An exposed β-strand edge poses a double chemical problem: its backbone needs hydrogen-bond partners, while the nonpolar and charged side chains around it each need a suitable neighbour. Such a site is the target here, on dTTP/UTP pyrophosphatase from Desulfobulbaceae.

Target sequence: MFTTCKPLILASASPRRYQFLHDLGLNFTCLPADIEETPLPDEQPAVFARRMAVEKAEIIANQHPASWVIGADTVVTLDGQIIGKPTDAAHALDILRTLRGKTHQVITGLAVVCQQEHCVETLTETSEVTFADFSDAVLAAYIRTGEPLDKAGAYGIQAVGAFLVSSIQGSCSNVIGLPLSSCVALLLRRGLIASLS

Starting minibinder, 87 residues: GDDDEEEEAAIRKFARRIAGRAFTTTPNGRIYEFSVKPSDDGKTVTFEVKDEDGEVKRSLTIERTSKAEVQKKFYAFVEEAVKELSR

The predicted pose of the binder on its target:
């Protein structure tokens, strides 16, 4: 679909973000950033997501100054409160009980950084996700699959957890972990990728 | 000491975070995977890049220092390896 025009690094451990860029035909290095991912006191969810995206990209960009580095961070929020990853199955159930039957937001911060070009470009993307109102028994069965345990909000929509979501307003790929339309537009605008002729 | 044990533990945690998550794709469609391998005795750390057949294409062994220095050297190893593999 596209060709890669500049050295490109995805500063992420997410298989889903990797898969999105790989499926577009991009050549890049995938290299996890290892940073502290804790919100500051009273930090707004969108501000936190953007800051994490920038920090992930910058730690890699400092060692790869000629490369263009993509950082991303995805946050689940309800009523202004960040809902992180569950610590265990009981916590996962509490999270899912909190979200069921409600509309929450998924916010992804995206950063593209090149040290040599003195570029730090950012965006945030918000999707609204509405959960169906399933019983505790259904939620417990979902948790027993193990799928929720490594995910913000204790769910994902690419596999088993898709059934939890009755509707999405906004980008679906943003909910998965990368606002792909906005990401591709940014990469095209910066000349980092080009469409195949 | 306690500081030394903390650095060794941090390096092993970093190595686990890299495992299965660090790689590069070349224009020819080949995929190469990077790894960080602390030695069992904790005195050295080995960086590797492997092709899809598991063949090690480049390797670098360093004396174990701080987690921060090991991480920095790993990223430098990745940069050099990508340059070589992209030719």
């Amino acid at each position: 679909m596209f060709t890669t025009c500049k050295p490109l690094i995805l500063a992420s451990a997410s298989p889903r973000r990797y898969q999105f860029l790989h499926d577009l035909g991009l050549n890049f290095t995938c290299l996890p950033a290892d940073i502290e991912e804790t919100p500051l006191p009273d930090e707004q969810p969108a501000v936190f997501a953007r800051r994490m995206a920038v920090e992930k990209a910058e730690i890699i960009a400092n060692q790869h100054p000629a490369s263009w580095v993509i950082g991303a961070d995805t946050v689940v929020t309800l009523d202004g409160q960040i809902i992180g990853k569950p610590t265990d199955a009981a916590h996962a159930l509490d999270i899912l009980r909190t979200l069921r039957g409600k509309t929450h937001q998924v916010i992804t911060g995206l950063a593209v950084v090149c040290q040599q070009e003195h570029c730090v470009e950012t965006l945030t993307e918000t999707s609204e996700v509405t959960f169906a109102d399933f019983s505790d028994a259904v939620l417990a069965a979902y948790i027993r699959t193990g799928e929720p345990l490594d995910k913000a909000g204790a769910y994902g929509i690419q596999a088993v957890g898709a059934f939890l979501v009755s509707s999405i307003q906004g980008s679906c790929s943003n909910v998965i972990g990368l606002p792909l339309s906005s990401c591709v537009a940014l990469l095209l605008r910066r000349g980092l990728i080009a469409s195949l002729s | 000491g306690d500081d030394d044990e903390e650095e060794e533990a941090a390096i092993r945690k970093f190595a686990r975070r890299i495992a299965g998550r660090a790689f590069t794709t070349t224009p020819n469609g080949r995929i190469y995977e990077f790894s960080v391998k602390p030695s069992d005795d904790g005195k050295t750390v080995t960086f590797e890049v492997k092709d899809e057949d598991g063949e090690v294409k480049r390797s670098l062994t360093i004396e174990r220092t701080s987690k921060a220095e090991v991480q920095k050297k790993f990223y430098a190893f990745v940069e050099e390896a990508v340059k070589e593999l992209s030719r």

All structures and outcomes are computed, not measured, with changes in binding judged by how a structure prediction model scores each variant's interface.

Residues belong to the binder unless marked as the target's. Initially, the binder's first strand pairs with target F28 and C30, its first helix lies against target P32 and D34, and its second helix covers target L31, I60, Q63 and H64. Each step mutates the parent sequence, the best design so far, and is compared with it.

What does K67→E + F74→L + Y75→L do in the second helix?

Result: The modelled interaction gets much weaker, and the binder cannot be placed reliably. In the parent sequence, K67 forms a salt bridge with target D34, F74 grazes target L31, and Y75 rests on target L31, I60 and Q63. Glutamate may repel the aspartate, and leucine cannot supply the tyrosine's hydrogen bond to the target P32 backbone.

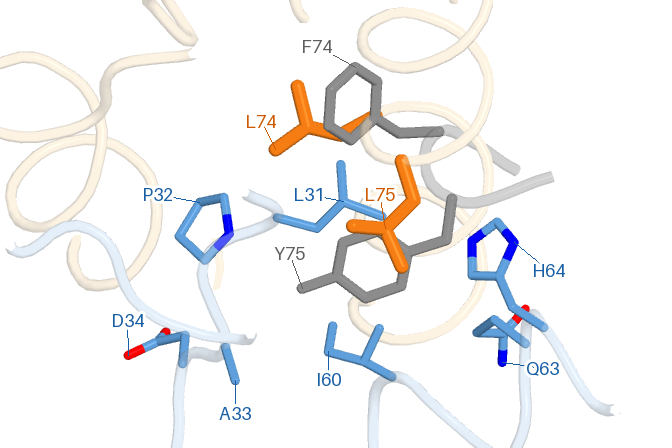
Y75→L + F74→L near target L31, I60 and Q63, with old side chains gray, new ones orange and target residues blue. Only one of the repeated predictions is pictured each time, with dashes for its possible hydrogen bonds; some don't hold up in repeat predictions, and the text doesn't count them.

How does F23→I + T25→V fare in the first strand?

Result: It is predicted to diminish binding sharply. F23 and T25 pair with the backbone of target C30 and F28, and the F23 ring covers target Y18. Both replacements normally suit strands, and without a trustworthy pose the cause remains unclear.

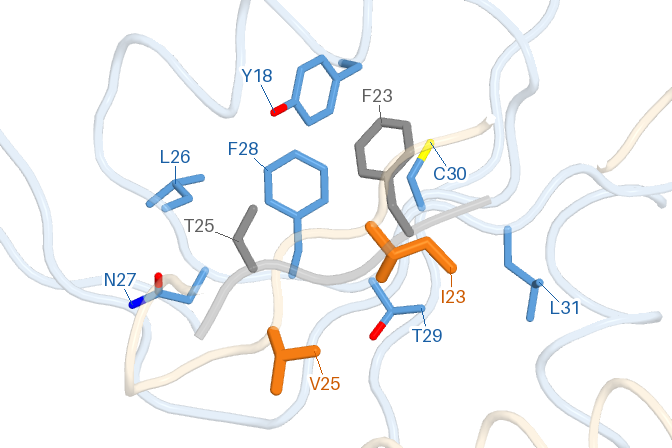
F23→I + T25→V, overlaid on the earlier pose beside target Y18, F28 and C30.

What follows from A22→Y + V82→L, in a loop and the second helix?

Result: The pair is predicted to destabilize the complex greatly, leaving no dependable pose. A22 only brushes target C30, L31 and P32, as V82 does target T29. Larger side chains may not fit so near the paired strands.

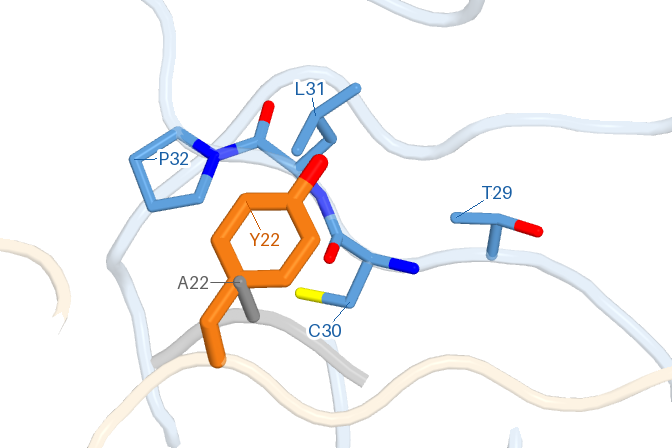
A22→Y, overlaid on the earlier pose near target C30, L31 and P32.

What about R21→N + T24→I, in that loop and the first strand?

Result: The variant is inferior by the score. N21 lies against target A13 and P32 but lacks arginine's hydrogen bond to the target A13 backbone. Isoleucine has no hydroxyl to keep T24's bond to target T29. These losses may outweigh a new contact between V82 and target T29.

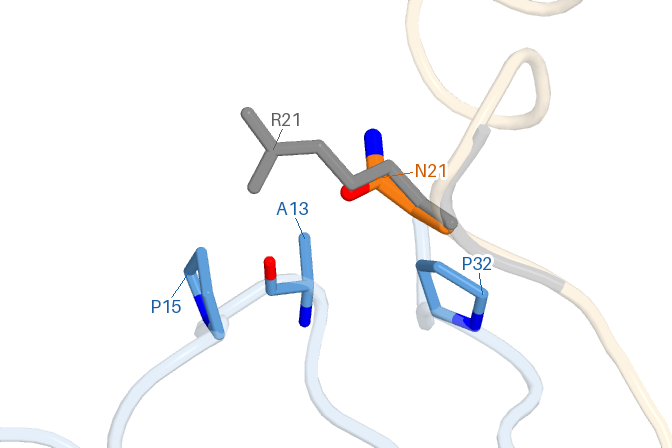
R21→N beside target A13, P15 and P32.

How does R21→N + F23→K + T25→V compare?

Result: It is predicted to boost binding and becomes the parent sequence. Strand pairing survives, and N21 again meets target A13 and P32. K23 still leans on target Y18, plausibly through its hydrocarbon stem. V25 trades a side-chain hydrogen bond for packing against target Y18, H22 and N27. That broader contact may help, although valine did not rescue the I23 variant.

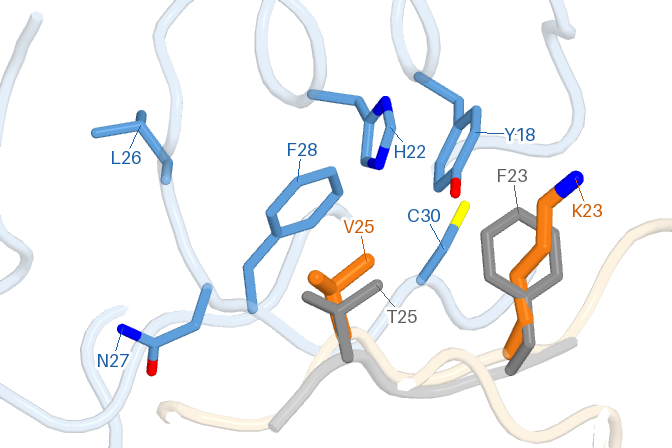
T25→V + F23→K beside target Y18, H22, N27 and C30.

What happens with T24→K + F74→I + E79→Q, across the first strand and second helix?

Result: The modelled interaction becomes far weaker, with no reliable placement. T24 had hydrogen-bonded to target T29 and the target F28 backbone, a short-range arrangement that lysine probably cannot copy. Changes to F74, near target L31, and E79, against target H64, may also contribute.

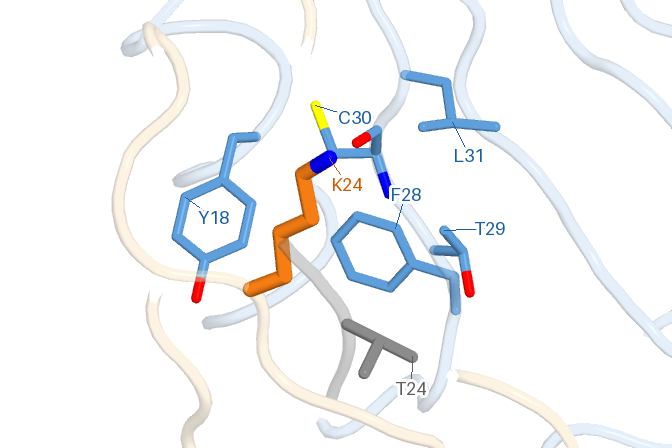
T24→K, overlaid on the earlier pose near target F28 and T29.

What is the effect of two charge reversals, K23→E + K72→D?

Result: They are predicted to diminish binding greatly, and the pose is uncertain. K23 had rested on target Y18, while K72 in the second helix scarcely reached target Q63. A carboxylate may be a poorer neighbour for the aromatic ring, but neither reversal is tested alone.

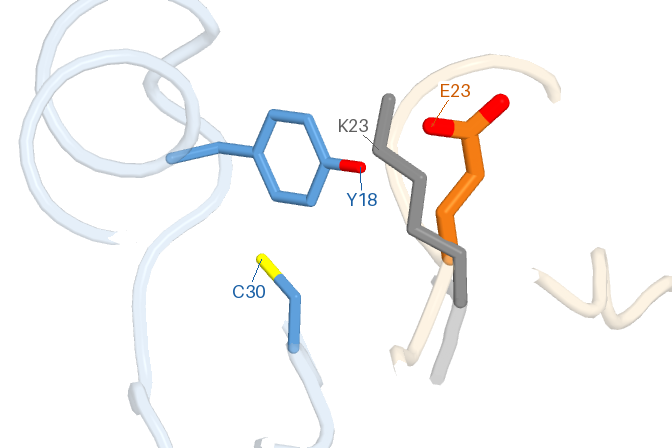
K23→E, overlaid on the earlier pose beside target Y18 and C30.

Where does K23→G + I31→L + Y75→F lead?

Result: The variant is far inferior by the score and has no convincing pose. Glycine removes the side chain touching target Y18 and may loosen the strand. Phenylalanine lacks the hydroxyl that bonds to the target P32 backbone. I31, in the second strand, had only skimmed target Y18 and H22.

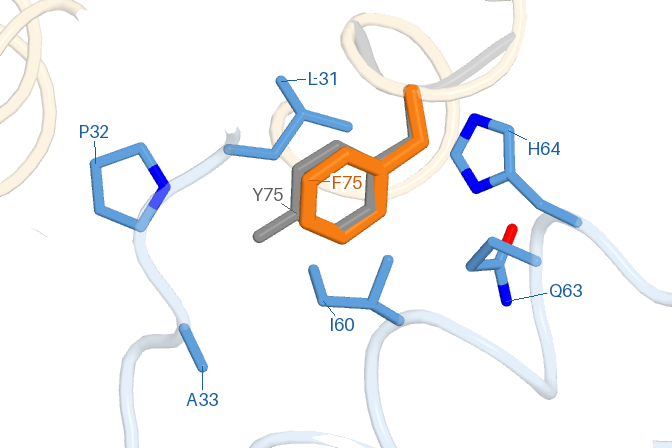
Y75→F, overlaid on the earlier pose near target P32, I60 and H64.

What comes of R17→G + K23→T + E79→R, spanning both helices and the first strand?

Result: This is predicted to destabilize the complex severely. The binder shifts, and all three positions lose steady contact: 17 with target P32 and A33, 23 with target Y18 and C30, and 79 with target H64. V25 also leaves target H22 and N27. Glycine's flexibility within a helix may be partly responsible.

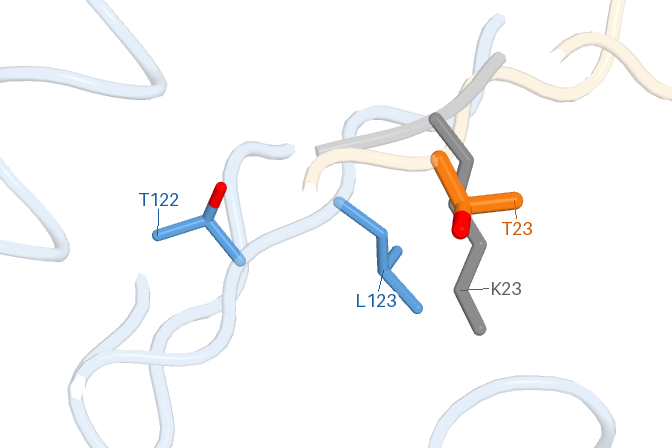
K23→T near target T122 and L123, with the old binder overlaid on the new pose.

How do the charge-preserving mutations D3→E + R17→K + R58→K fare?

Result: The modelled interaction gets stronger, and all three enter the parent sequence. K17 keeps arginine's contacts with target P32 and A33, adding packing against target A13 and D34 and a salt bridge to the latter. F74 settles against target L31, while N21 leaves target P32. Positions 3 and 58 make no steady target contact, so K17 is the likeliest contributor, though it is not isolated.

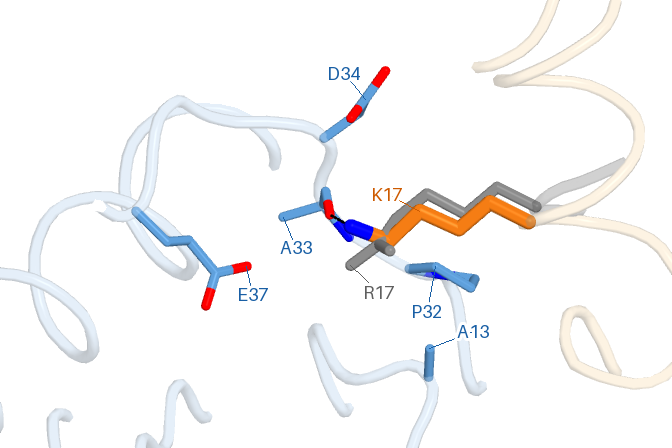
R17→K beside target A13, P32, A33 and D34.

What does I18→A + T24→Y do in the first helix and strand?

Result: It is predicted to diminish binding substantially. The binder moves, A18 lacks isoleucine's contact with target P32, and Y24 loses threonine's bonds to target F28 and T29. F14 and K17 also stop packing against target D34. Alanine may be too small for its place, or tyrosine too bulky.

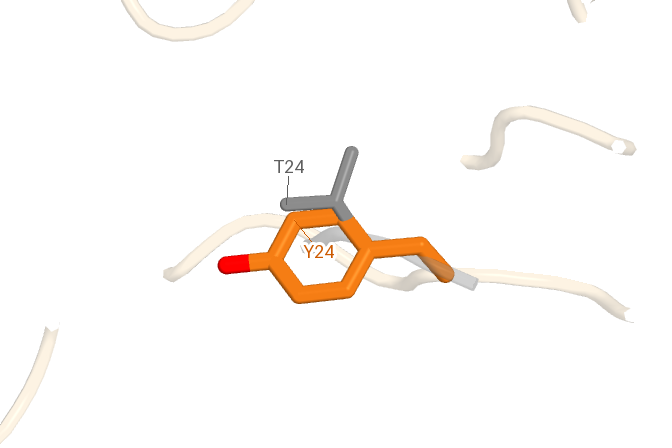
T24→Y, with the old binder overlaid on the new pose and no target residue close enough to draw.

And K17→R + K67→R + E79→V, in the helices?

Result: The modelled interaction gets weaker. Both arginines form salt bridges with target D34, and V79 still touches target H64. However, position 17 loses target A13, P32 and A33, F14 leaves target D34, F74 leaves target L31, and Y75 loses its backbone bond to target H64. N21 regains target P32, but preserving the salt bridges apparently does not preserve the overall fit.

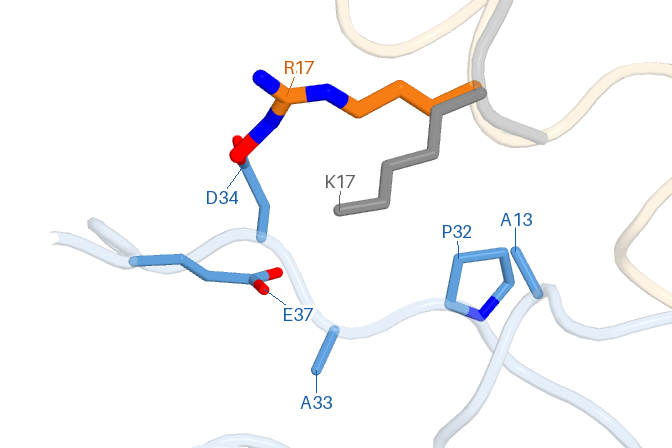
K17→R near target A13, A33 and D34.

What happens with V25→W + T26→H + Q71→R?

Result: The variant is far inferior by the score, with no credible pose. V25 had fitted against target Y18, H22 and N27, where tryptophan may crowd the strand pairing. Its neighbour T26 only grazed target N27, as Q71 in the second helix did target D34 and I59.

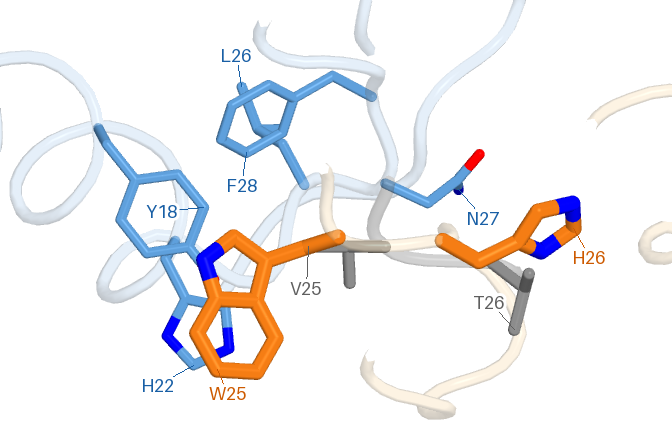
V25→W + T26→H, overlaid on the earlier pose near target Y18, H22 and N27.

How does the complex respond to I18→Y + K23→I + I31→K?

Result: The mutations are predicted to destabilize it greatly, leaving the placement unresolved. The original residues touched target P32, Y18 and H22, respectively. Extra bulk at 18, branching at 23 or charge at 31 could each disturb that packing.

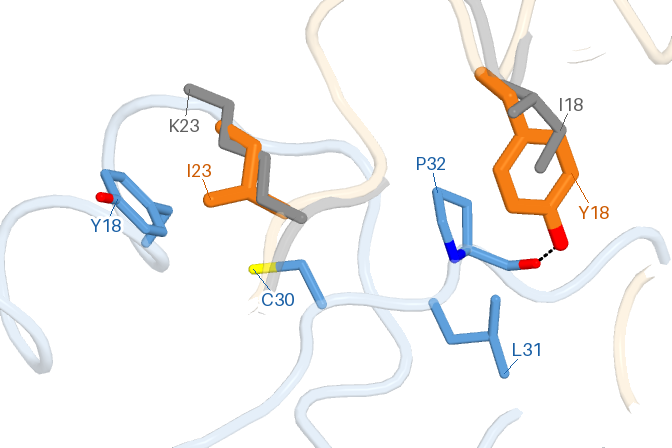
K23→I + I18→Y beside target Y18, C30 and P32.

What about K23→S + I31→W + E79→K?

Result: The modelled interaction gets much weaker. S23 keeps the backbone bond to target C30 but loses target Y18, which W31 scarcely reaches. Position 31 leaves target H22, V25 leaves target Y18 and H22, and T24 loses its bond to target F28. Contacts from K79 and V78 to target H64 seem unable to offset this thinner packing around the strand.

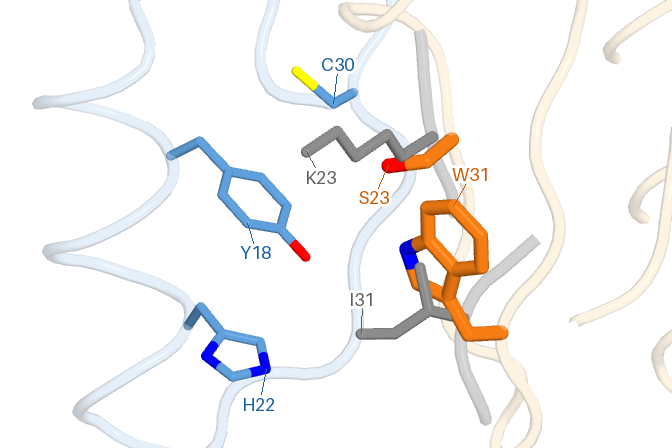
K23→S + I31→W beside target Y18, H22 and C30.

What follows from K17→F + P27→Y + Y75→I?

Result: This is predicted to diminish binding steeply, and no reliable pose emerges. Phenylalanine cannot make lysine's polar bonds to target A33 and D34, nor isoleucine the tyrosine's bond to target P32. Replacing P27, which sits against target N27, may also reshape its loop.

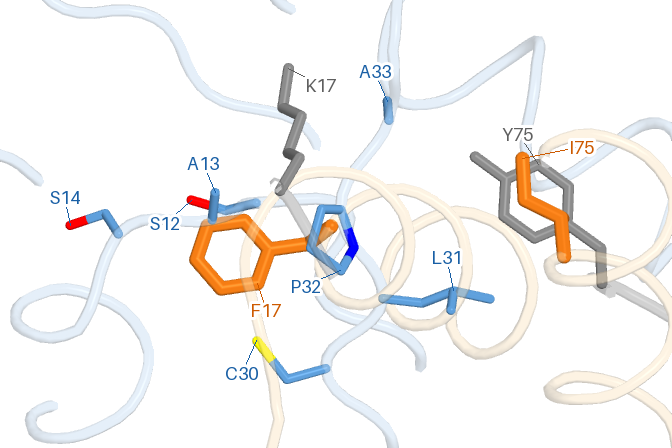
K17→F + Y75→I, overlaid on the earlier pose near target A13, L31, P32 and A33.

How does F14→W + N21→R fare, in the first helix and following loop?

Result: It is predicted to stabilize the complex and becomes the parent sequence. The restored R21 hydrogen-bonds to the target A13 backbone and lies along target A13, P15 and P32. W14 keeps contact with target D34, to which Q71 gains a hydrogen bond. These gains may outweigh K17's lost packing against target P32 and D34 and its lost bond to target A33, though neither mutation can be credited alone.

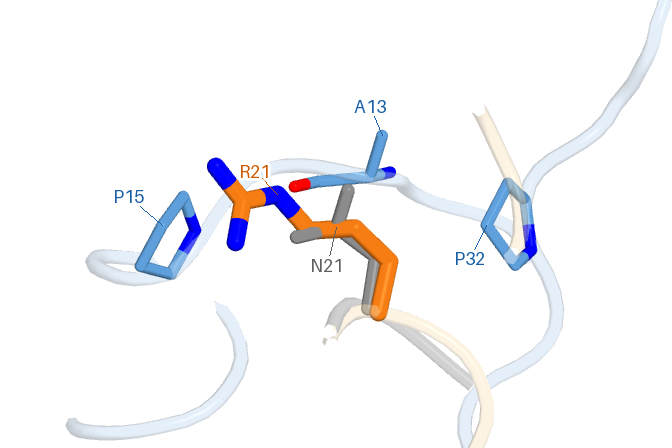
N21→R beside target A13, P15 and P32.

What does R21→L + A22→F + T24→I do?

Result: The variant is far inferior by the score and cannot be positioned with confidence. Nonpolar side chains cannot reproduce the hydrogen bonds from R21 to target A13 or from T24 to target F28 and T29. F22 may also crowd target C30, L31 and P32.

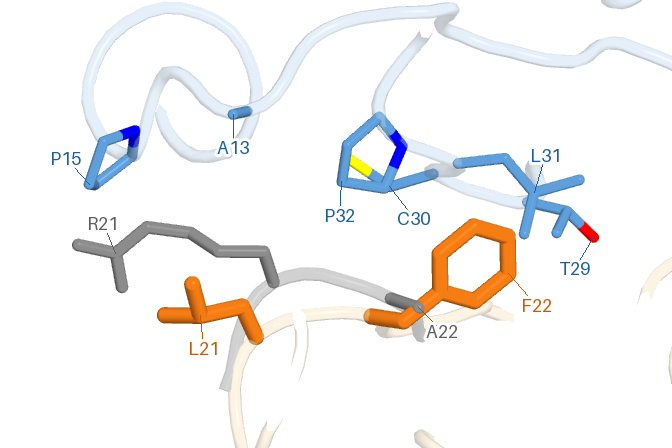
R21→L + A22→F, overlaid on the earlier pose near target A13, P15 and P32.

The best design carries D3→E + F14→W + R17→K + F23→K + T25→V + R58→K. It is far superior to the start by the score, and its interface is confidently predicted.

Final sequence: GDEDEEEEAAIRKWARKIAGRAKTVTPNGRIYEFSVKPSDDGKTVTFEVKDEDGEVKKSLTIERTSKAEVQKKFYAFVEEAVKELSR

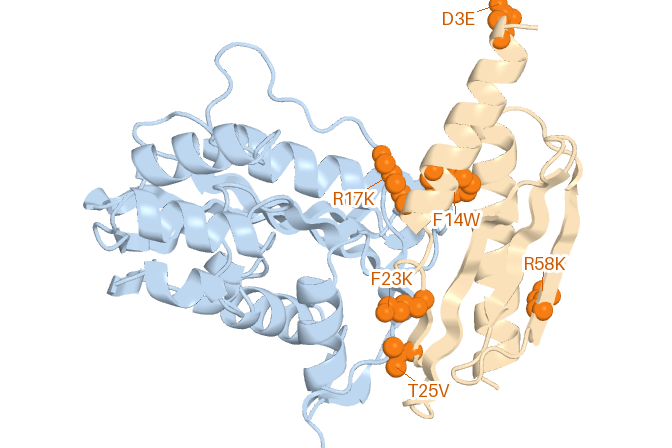
The final complex, with the target pale blue, the binder pale orange and side chains that differ from the start as orange spheres.

What does this target want from a binder?

The predictions favor a strand whose positions 23 and 25 pair with target C30 and F28. Its preferred side chains are lysine at 23 against target Y18, a small hydrogen-bonding threonine at 24 against target T29, and compact valine at 25 against target Y18, H22 and N27. Nearby, they favor nonpolar I18 on target P32 and long, polar R21 reaching target A13, although asparagine is tolerated there. Target D34 is met by aromatic W14, positive K67 and hydrogen-bonding Q71. Tyrosine at 75 covers target I60 and Q63, and nonpolar V78 covers target L31.

The predictions disfavor combinations with aromatic bulk at 22 or 25, acids at 23 or 67, or replacements for I18, T24, I31 or Y75. Since every step changes several residues, these preferences are inferences about individual positions.